Client: This site mixes prolines, aromatic rings, charged side chains and loop backbone. How can a helical minibinder cover the greasy patches while satisfying the polar groups? The target is a cupin domain-containing protein from Actinomycetes.

Target: MRELNMTIRRVATGHNAEGKAVFASDVELEHDGGGGPIIYQIWAGDYKGVHLPDDGSEPAVEDEYFPRTGGFRFLKITTPPNGAAPVPEPASGTFTPRRPMRYGFDADFPEGAGMHKTASIDLMMVLSGELTLELDDGASKTVKAGNTIIQNGTKHRWINNGDVPAVMVAVIIGVDHDDFA

Starting binder: MKEFYEQVKKLIQFMIEHAEYFDWELDMMQSVLYVVANMIEKGNPEAMEKLKKLLEGFKQRLEFAQQNGFKKQVELIKKIIKALEKIIKENE

This is the structural model for those sequences.
């Protein structure tokens, strides 16, 4: 029984023409298919792009992975164990790229591979497995199912030192960050 | 400085045109090139050093792609490295 191709059910509410609360949609989501972490993009909104009451349709957002200040991205992220076999390279026409990262992301190369920061506050919870969060100077903490993490735009990387995939949910909230000004 | 900026933007456009071959690691490296372009536009003197560090990252990624038989990525990364080396030489 393999769970690698499982979908996520998303239930969204909204308002009908009479202003009554209704279920606007109930769908199964697909992950982004990218090599590395498996990511479900559950919902998103940009600053002043969402007004309530609304009909519960998906908000129109800028085609950007990371939100501008006041926006958000709601994700489920599955991180494979460190040392898992590499995923085969994408072939033309068989992989749909995730939203582009033209804004709000920076990373260290070469000596810090995987260390990155974002113009965001990330509200996170581990659903299963465990992850080690590494910050500067080797400072680290290991978190597991039920634990929460507040990522305040700090340079970091995630390491799965366990034997199974680790699953997190995250709400990435765009904020002004002086390193991205 | 305007020439430097335009050369980096041209390389970014090349990468966008081949994004269907990118995994998470290459997407991150592309994102950092946007950071470099912004630094150049703002006259940040550290832009060149950051670009040189990114070049070394692409060289490490080339080795990874070669070791794993990722032929299309190898082809693309070699072109990116060649372009970066030219940009660096012409602007340092």

Consultant: Each round compares binder substitutions with the running best, initially that starting sequence. Every structure and binding effect here is computed, not measured.

Client: Take E20->V, F70->N and K72->H. E20 grazes target S92, loop residue F70 rests against target P88 and E89, and K72's backbone hydrogen-bonds to E89.

Consultant: They are predicted to weaken binding. None of the replacements keeps a steady contact. Asparagine probably covers proline less well than an aromatic ring does.

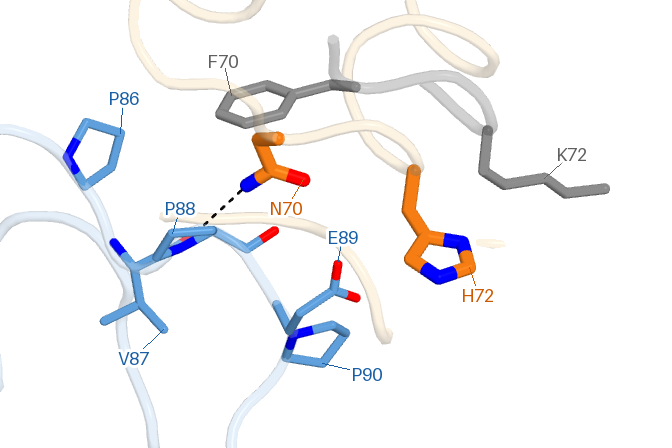
F70->N and K72->H near target P88 and E89, with old side chains gray, new ones orange and target residues blue. The close-ups each come from a single predicted structure, whose polar contacts are dashed; the discussion ignores those that don't recur across predictions.

Client: What about Y21->L with F70->K? Y21, on helix 1, lies against target S92, and F70 against P88 and E89.

Consultant: Expect them to hurt badly. Both positions disengage, and nearby binder contacts with target P86 and E89 vanish, suggesting the rings help seat this loop.

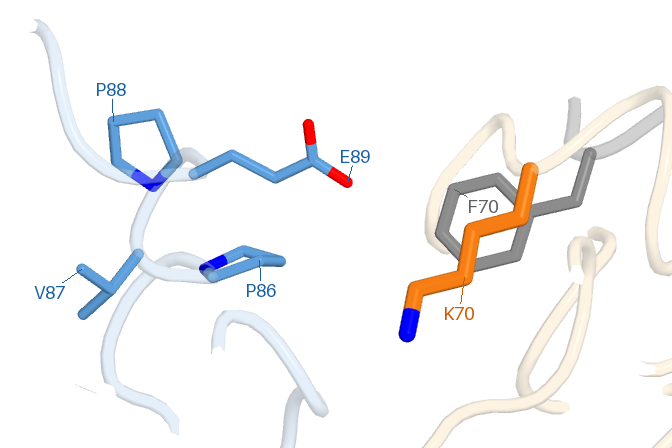
F70->K beside target P86 to E89.

Client: And D27->A with Q60->L? D27, on helix 2, forms a salt bridge with target R98; Q60 skims target P110.

Consultant: Predicted binding is essentially unchanged, so the running best stays. Alanine cannot pair with R98, so that bridge looks dispensable.

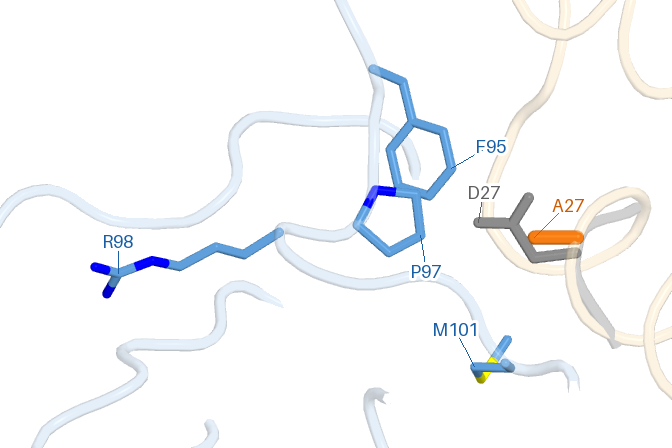
D27->A near target R98 and M101.

Client: Next come W24->G, S31->G and F70->K. W24 nestles among target P37, I39, Y65, R98 and M101, S31 hydrogen-bonds to the target backbone at M101 and F105, and F70 covers P88.

Consultant: The combination is predicted to destabilize the complex. The binder shifts, and G24 makes only a backbone hydrogen bond to target G36. Lost aromatic packing is a plausible cause.

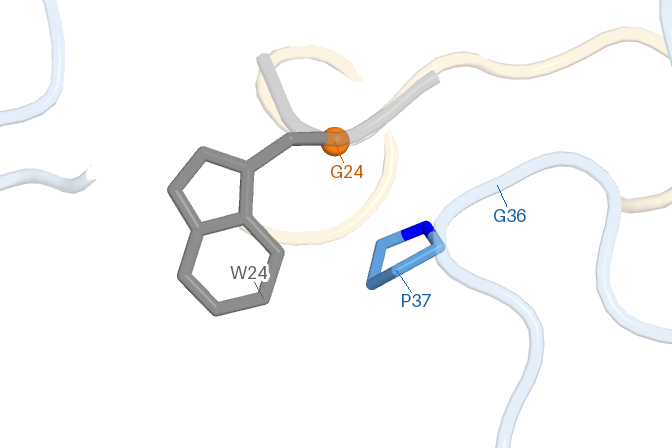
W24->G near target G36 and P37, with the old binder laid onto the new pose.

Client: Suppose W24->G, at that same cluster, comes with K71->T, where the binder backbone bonds to target E89?

Consultant: This is expected to hurt. Neither position holds a steady contact, and binder D27 loses target R98. Glycine presumably leaves the tryptophan's space empty.

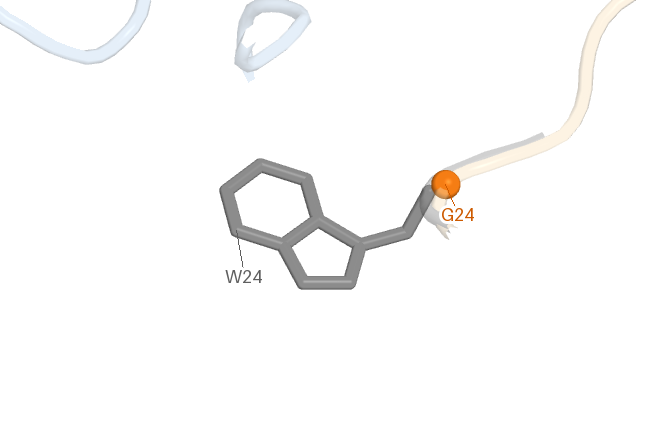
W24->G, with the old binder laid onto the new pose and no target residue close enough to draw.

Client: How about E20->R, E25->A and L54->K? The glutamates brush target S92 and F109 respectively, while L54, on helix 3, leans against F109.

Consultant: Binding is predicted to weaken sharply, and the binder cannot be placed reliably. A charge beside F109's greasy ring may be costly, though nothing isolates it.

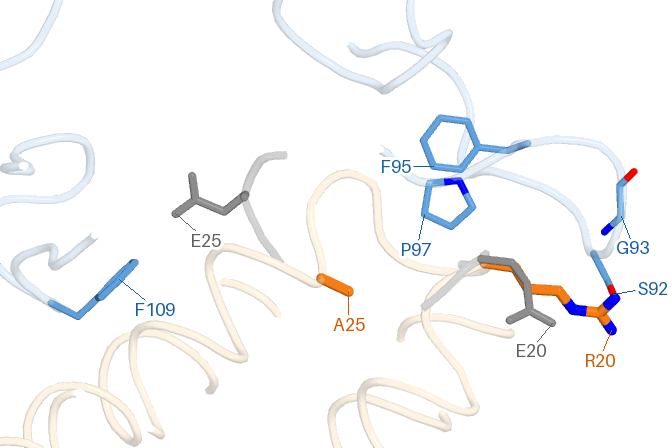
E20->R and E25->A near target S92 and F109, with the variant laid onto the earlier pose.

Client: Consider V32->Y and K53->W. V32 sits against target A107 and F109; K53 grazes F109 and P110.

Consultant: They are predicted to destabilize the complex greatly. No trustworthy arrangement emerges, so crowding by the larger rings is only a guess.

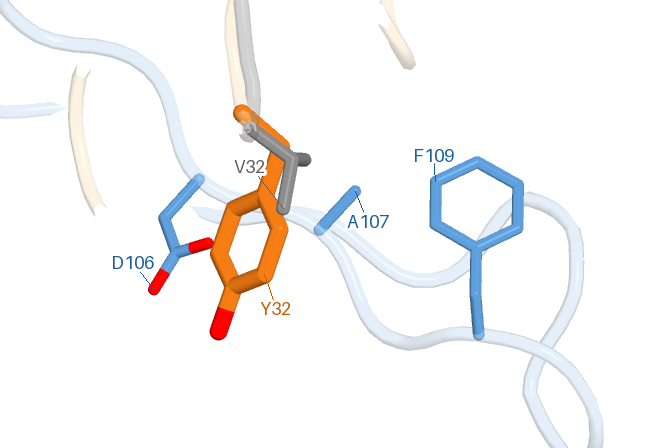
V32->Y near target A107 and F109, with the variant laid onto the earlier pose.

Client: Now Y34->A, F70->W and K71->I. Binder Y34 rests on target R102, F70 on P88 and E89, and K71's backbone bonds to E89.

Consultant: The set is expected to hurt considerably. The binder moves, A34 hardly reaches R102, and W70 keeps E89 but loses P88. An aromatic ring alone may not suffice at 70.

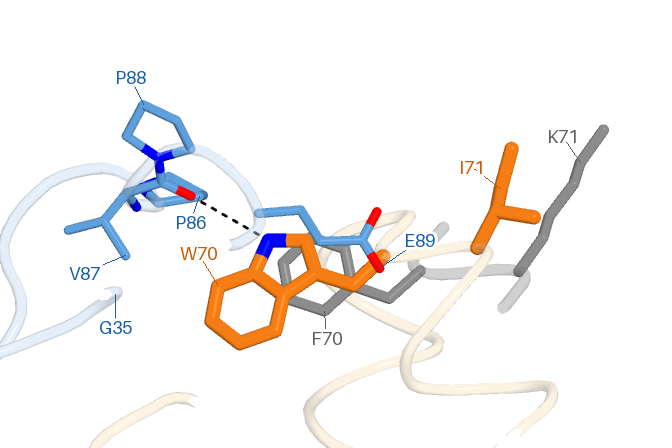
F70->W and K71->I beside target P86 to E89.

Client: What of E25->Q, M28->I and V35->I along helix 2? The old residues respectively skim target F109, contact F105 and contact D106.

Consultant: Predicted binding is much weaker. The binder resettles, with Q25 and I28 reaching target G114 while W24 loses Y65, R98 and M101. Isoleucine's branching near the backbone may fit poorly here.

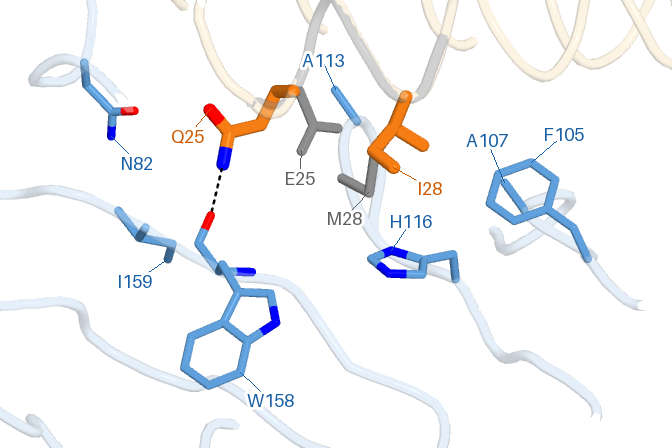
M28->I and E25->Q near target F105, A113 and H116, with the old binder laid onto the new pose.

Client: And M29->T with L54->V? Both old side chains press against target F109.

Consultant: A large loss of stability is predicted. Threonine and valine scarcely reach the ring, which suggests it needs longer nonpolar partners.

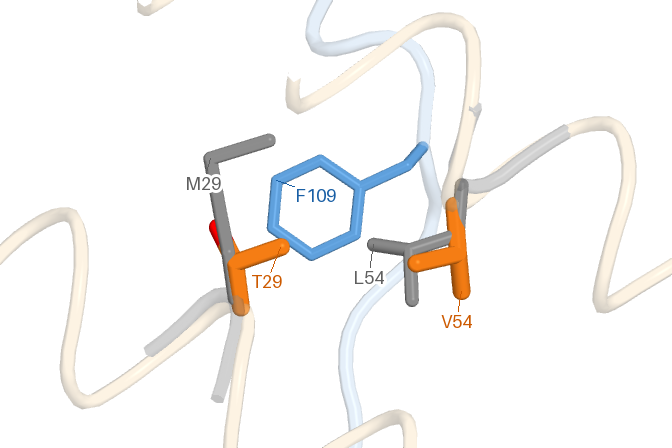
M29->T and L54->V around target F109.

Client: Take S31->M, V32->H and Q60->N. S31 bonds to the target backbone at M101 and F105, V32 meets A107 and F109, and Q60 brushes P110.

Consultant: These are expected to hurt severely, leaving the binder's placement uncertain. Perhaps this face of helix 2 lies too close to the target for bulkier residues.

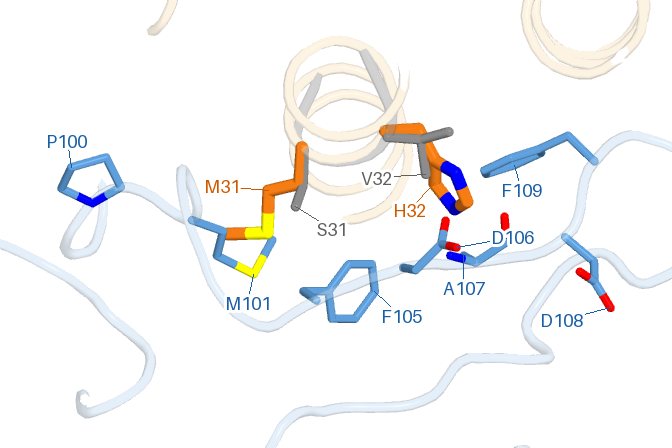
S31->M and V32->H near target M101, F105 and F109, with the variant laid onto the earlier pose.

Client: How do D27->Y, S31->G and Q73->R fare? D27 pairs with target R98, S31 bonds to the M101 and F105 backbone, and Q73's backbone bonds to E89.

Consultant: Together they are predicted to strengthen binding, and become the running best. Y27 lies against target Y65, R98 and M101 and hydrogen-bonds to R99's backbone. R73 keeps the backbone bond and also leans on E89, while G31 gives up serine's bonds. Tyrosine's broad ring and polar tip plausibly suit this mixed surface, but the credit cannot be separated.

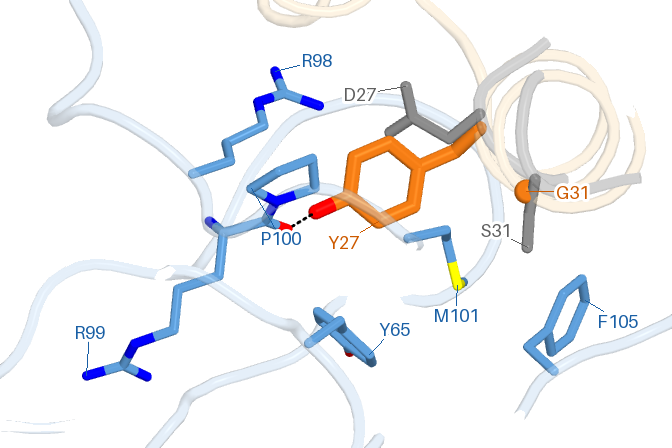
D27->Y and S31->G among target Y65, R98 to M101, and F105.

Client: Next are M48->L and K50->R on helix 3. M48 has no lasting target contact; K50 forms a salt bridge with target D106.

Consultant: The complex is predicted to be about as stable, so neither is kept. R50 retains the bridge and bonds to target A107's backbone. Either positive side chain seems adequate.

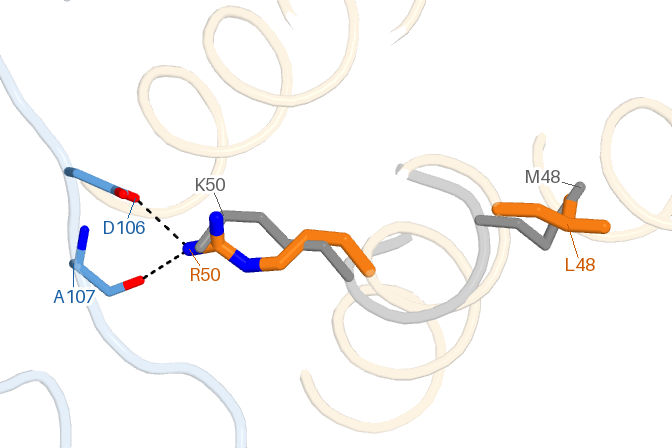
K50->R and M48->L, with target D106 and A107.

Client: What about Q30->M and K50->G? Q30 touches target M101 and bonds to its backbone, and K50 pairs with D106.

Consultant: They are predicted to weaken binding greatly. Both positions lose their partners, probably because methionine lacks glutamine's amide and glycine offers no charge.

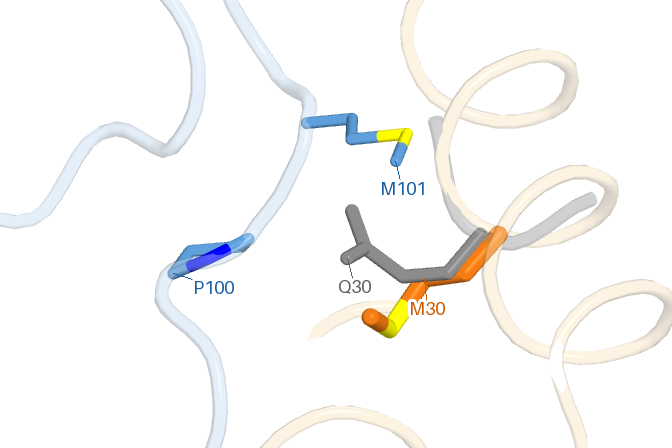
Q30->M near target P100 and M101.

Client: Consider I16->F, D23->L and E56->Y. The old residues lie against target P100, G35 and P110, respectively.

Consultant: The trio is expected to hurt. The new rings keep their prolines, but L23 only skims the target's glycine loop, and binder Y21 loses target S92. Aspartate may better suit that loop's polar backbone.

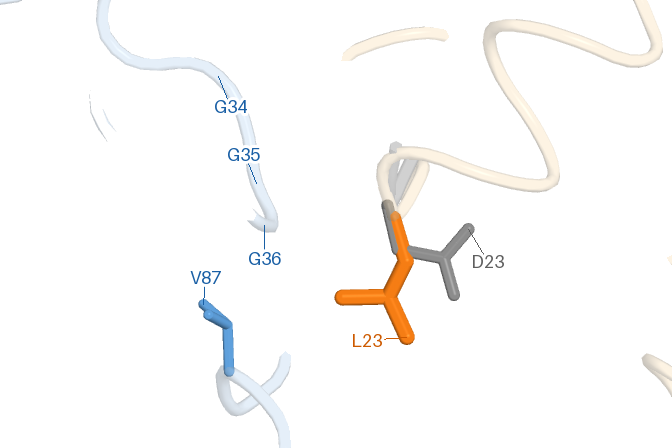
D23->L beside target G34 to G36 and V87.

Client: And I16->Q with V35->L? Binder I16 touches target P100, and binder V35 touches D106.

Consultant: This pair is expected to help, and joins the running best. L35 keeps D106 and reaches target F180, while binder Y34 gains P100 and a hydrogen bond to R102. Q16 only grazes P100, so leucine's reach is the likelier explanation, though untested alone.

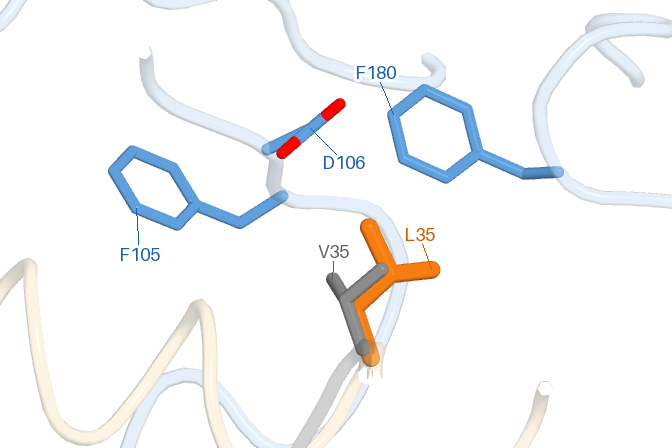
V35->L near target F105, D106 and F180.

Client: Which design is best overall?

Consultant: That one, carrying I16->Q, D27->Y, S31->G, V35->L and Q73->R. It is predicted to bind far more strongly than the start, with a confidently modelled interface.

Final binder: MKEFYEQVKKLIQFMQEHAEYFDWELYMMQGVLYLVANMIEKGNPEAMEKLKKLLEGFKQRLEFAQQNGFKKRVELIKKIIKALEKIIKENE

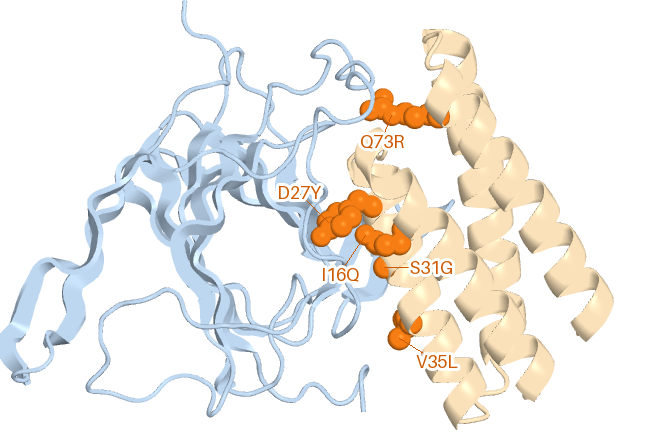
The final complex, target pale blue and binder pale orange, with side chains that differ from the start as orange spheres.

Client: So what does this target want?

Consultant: Allowing that substitutions came in groups, the predictions favor binder aromatics W24 and Y27 around target R98 and M101, Y34 by R102, Y21 by S92, and F70 against the P86 to E89 loop. They favor nonpolar M28, M29, V32 and L54 around target F109, leucine at 35 reaching F180, and a small residue at 31. Binder position 50 suits a positive charge facing D106, and the backbone of 71 to 73 should stay within bonding reach of E89. Avoid bulk at 31 and 32, shortened or charged side chains at 29 and 54, and stripping away the aromatic rings.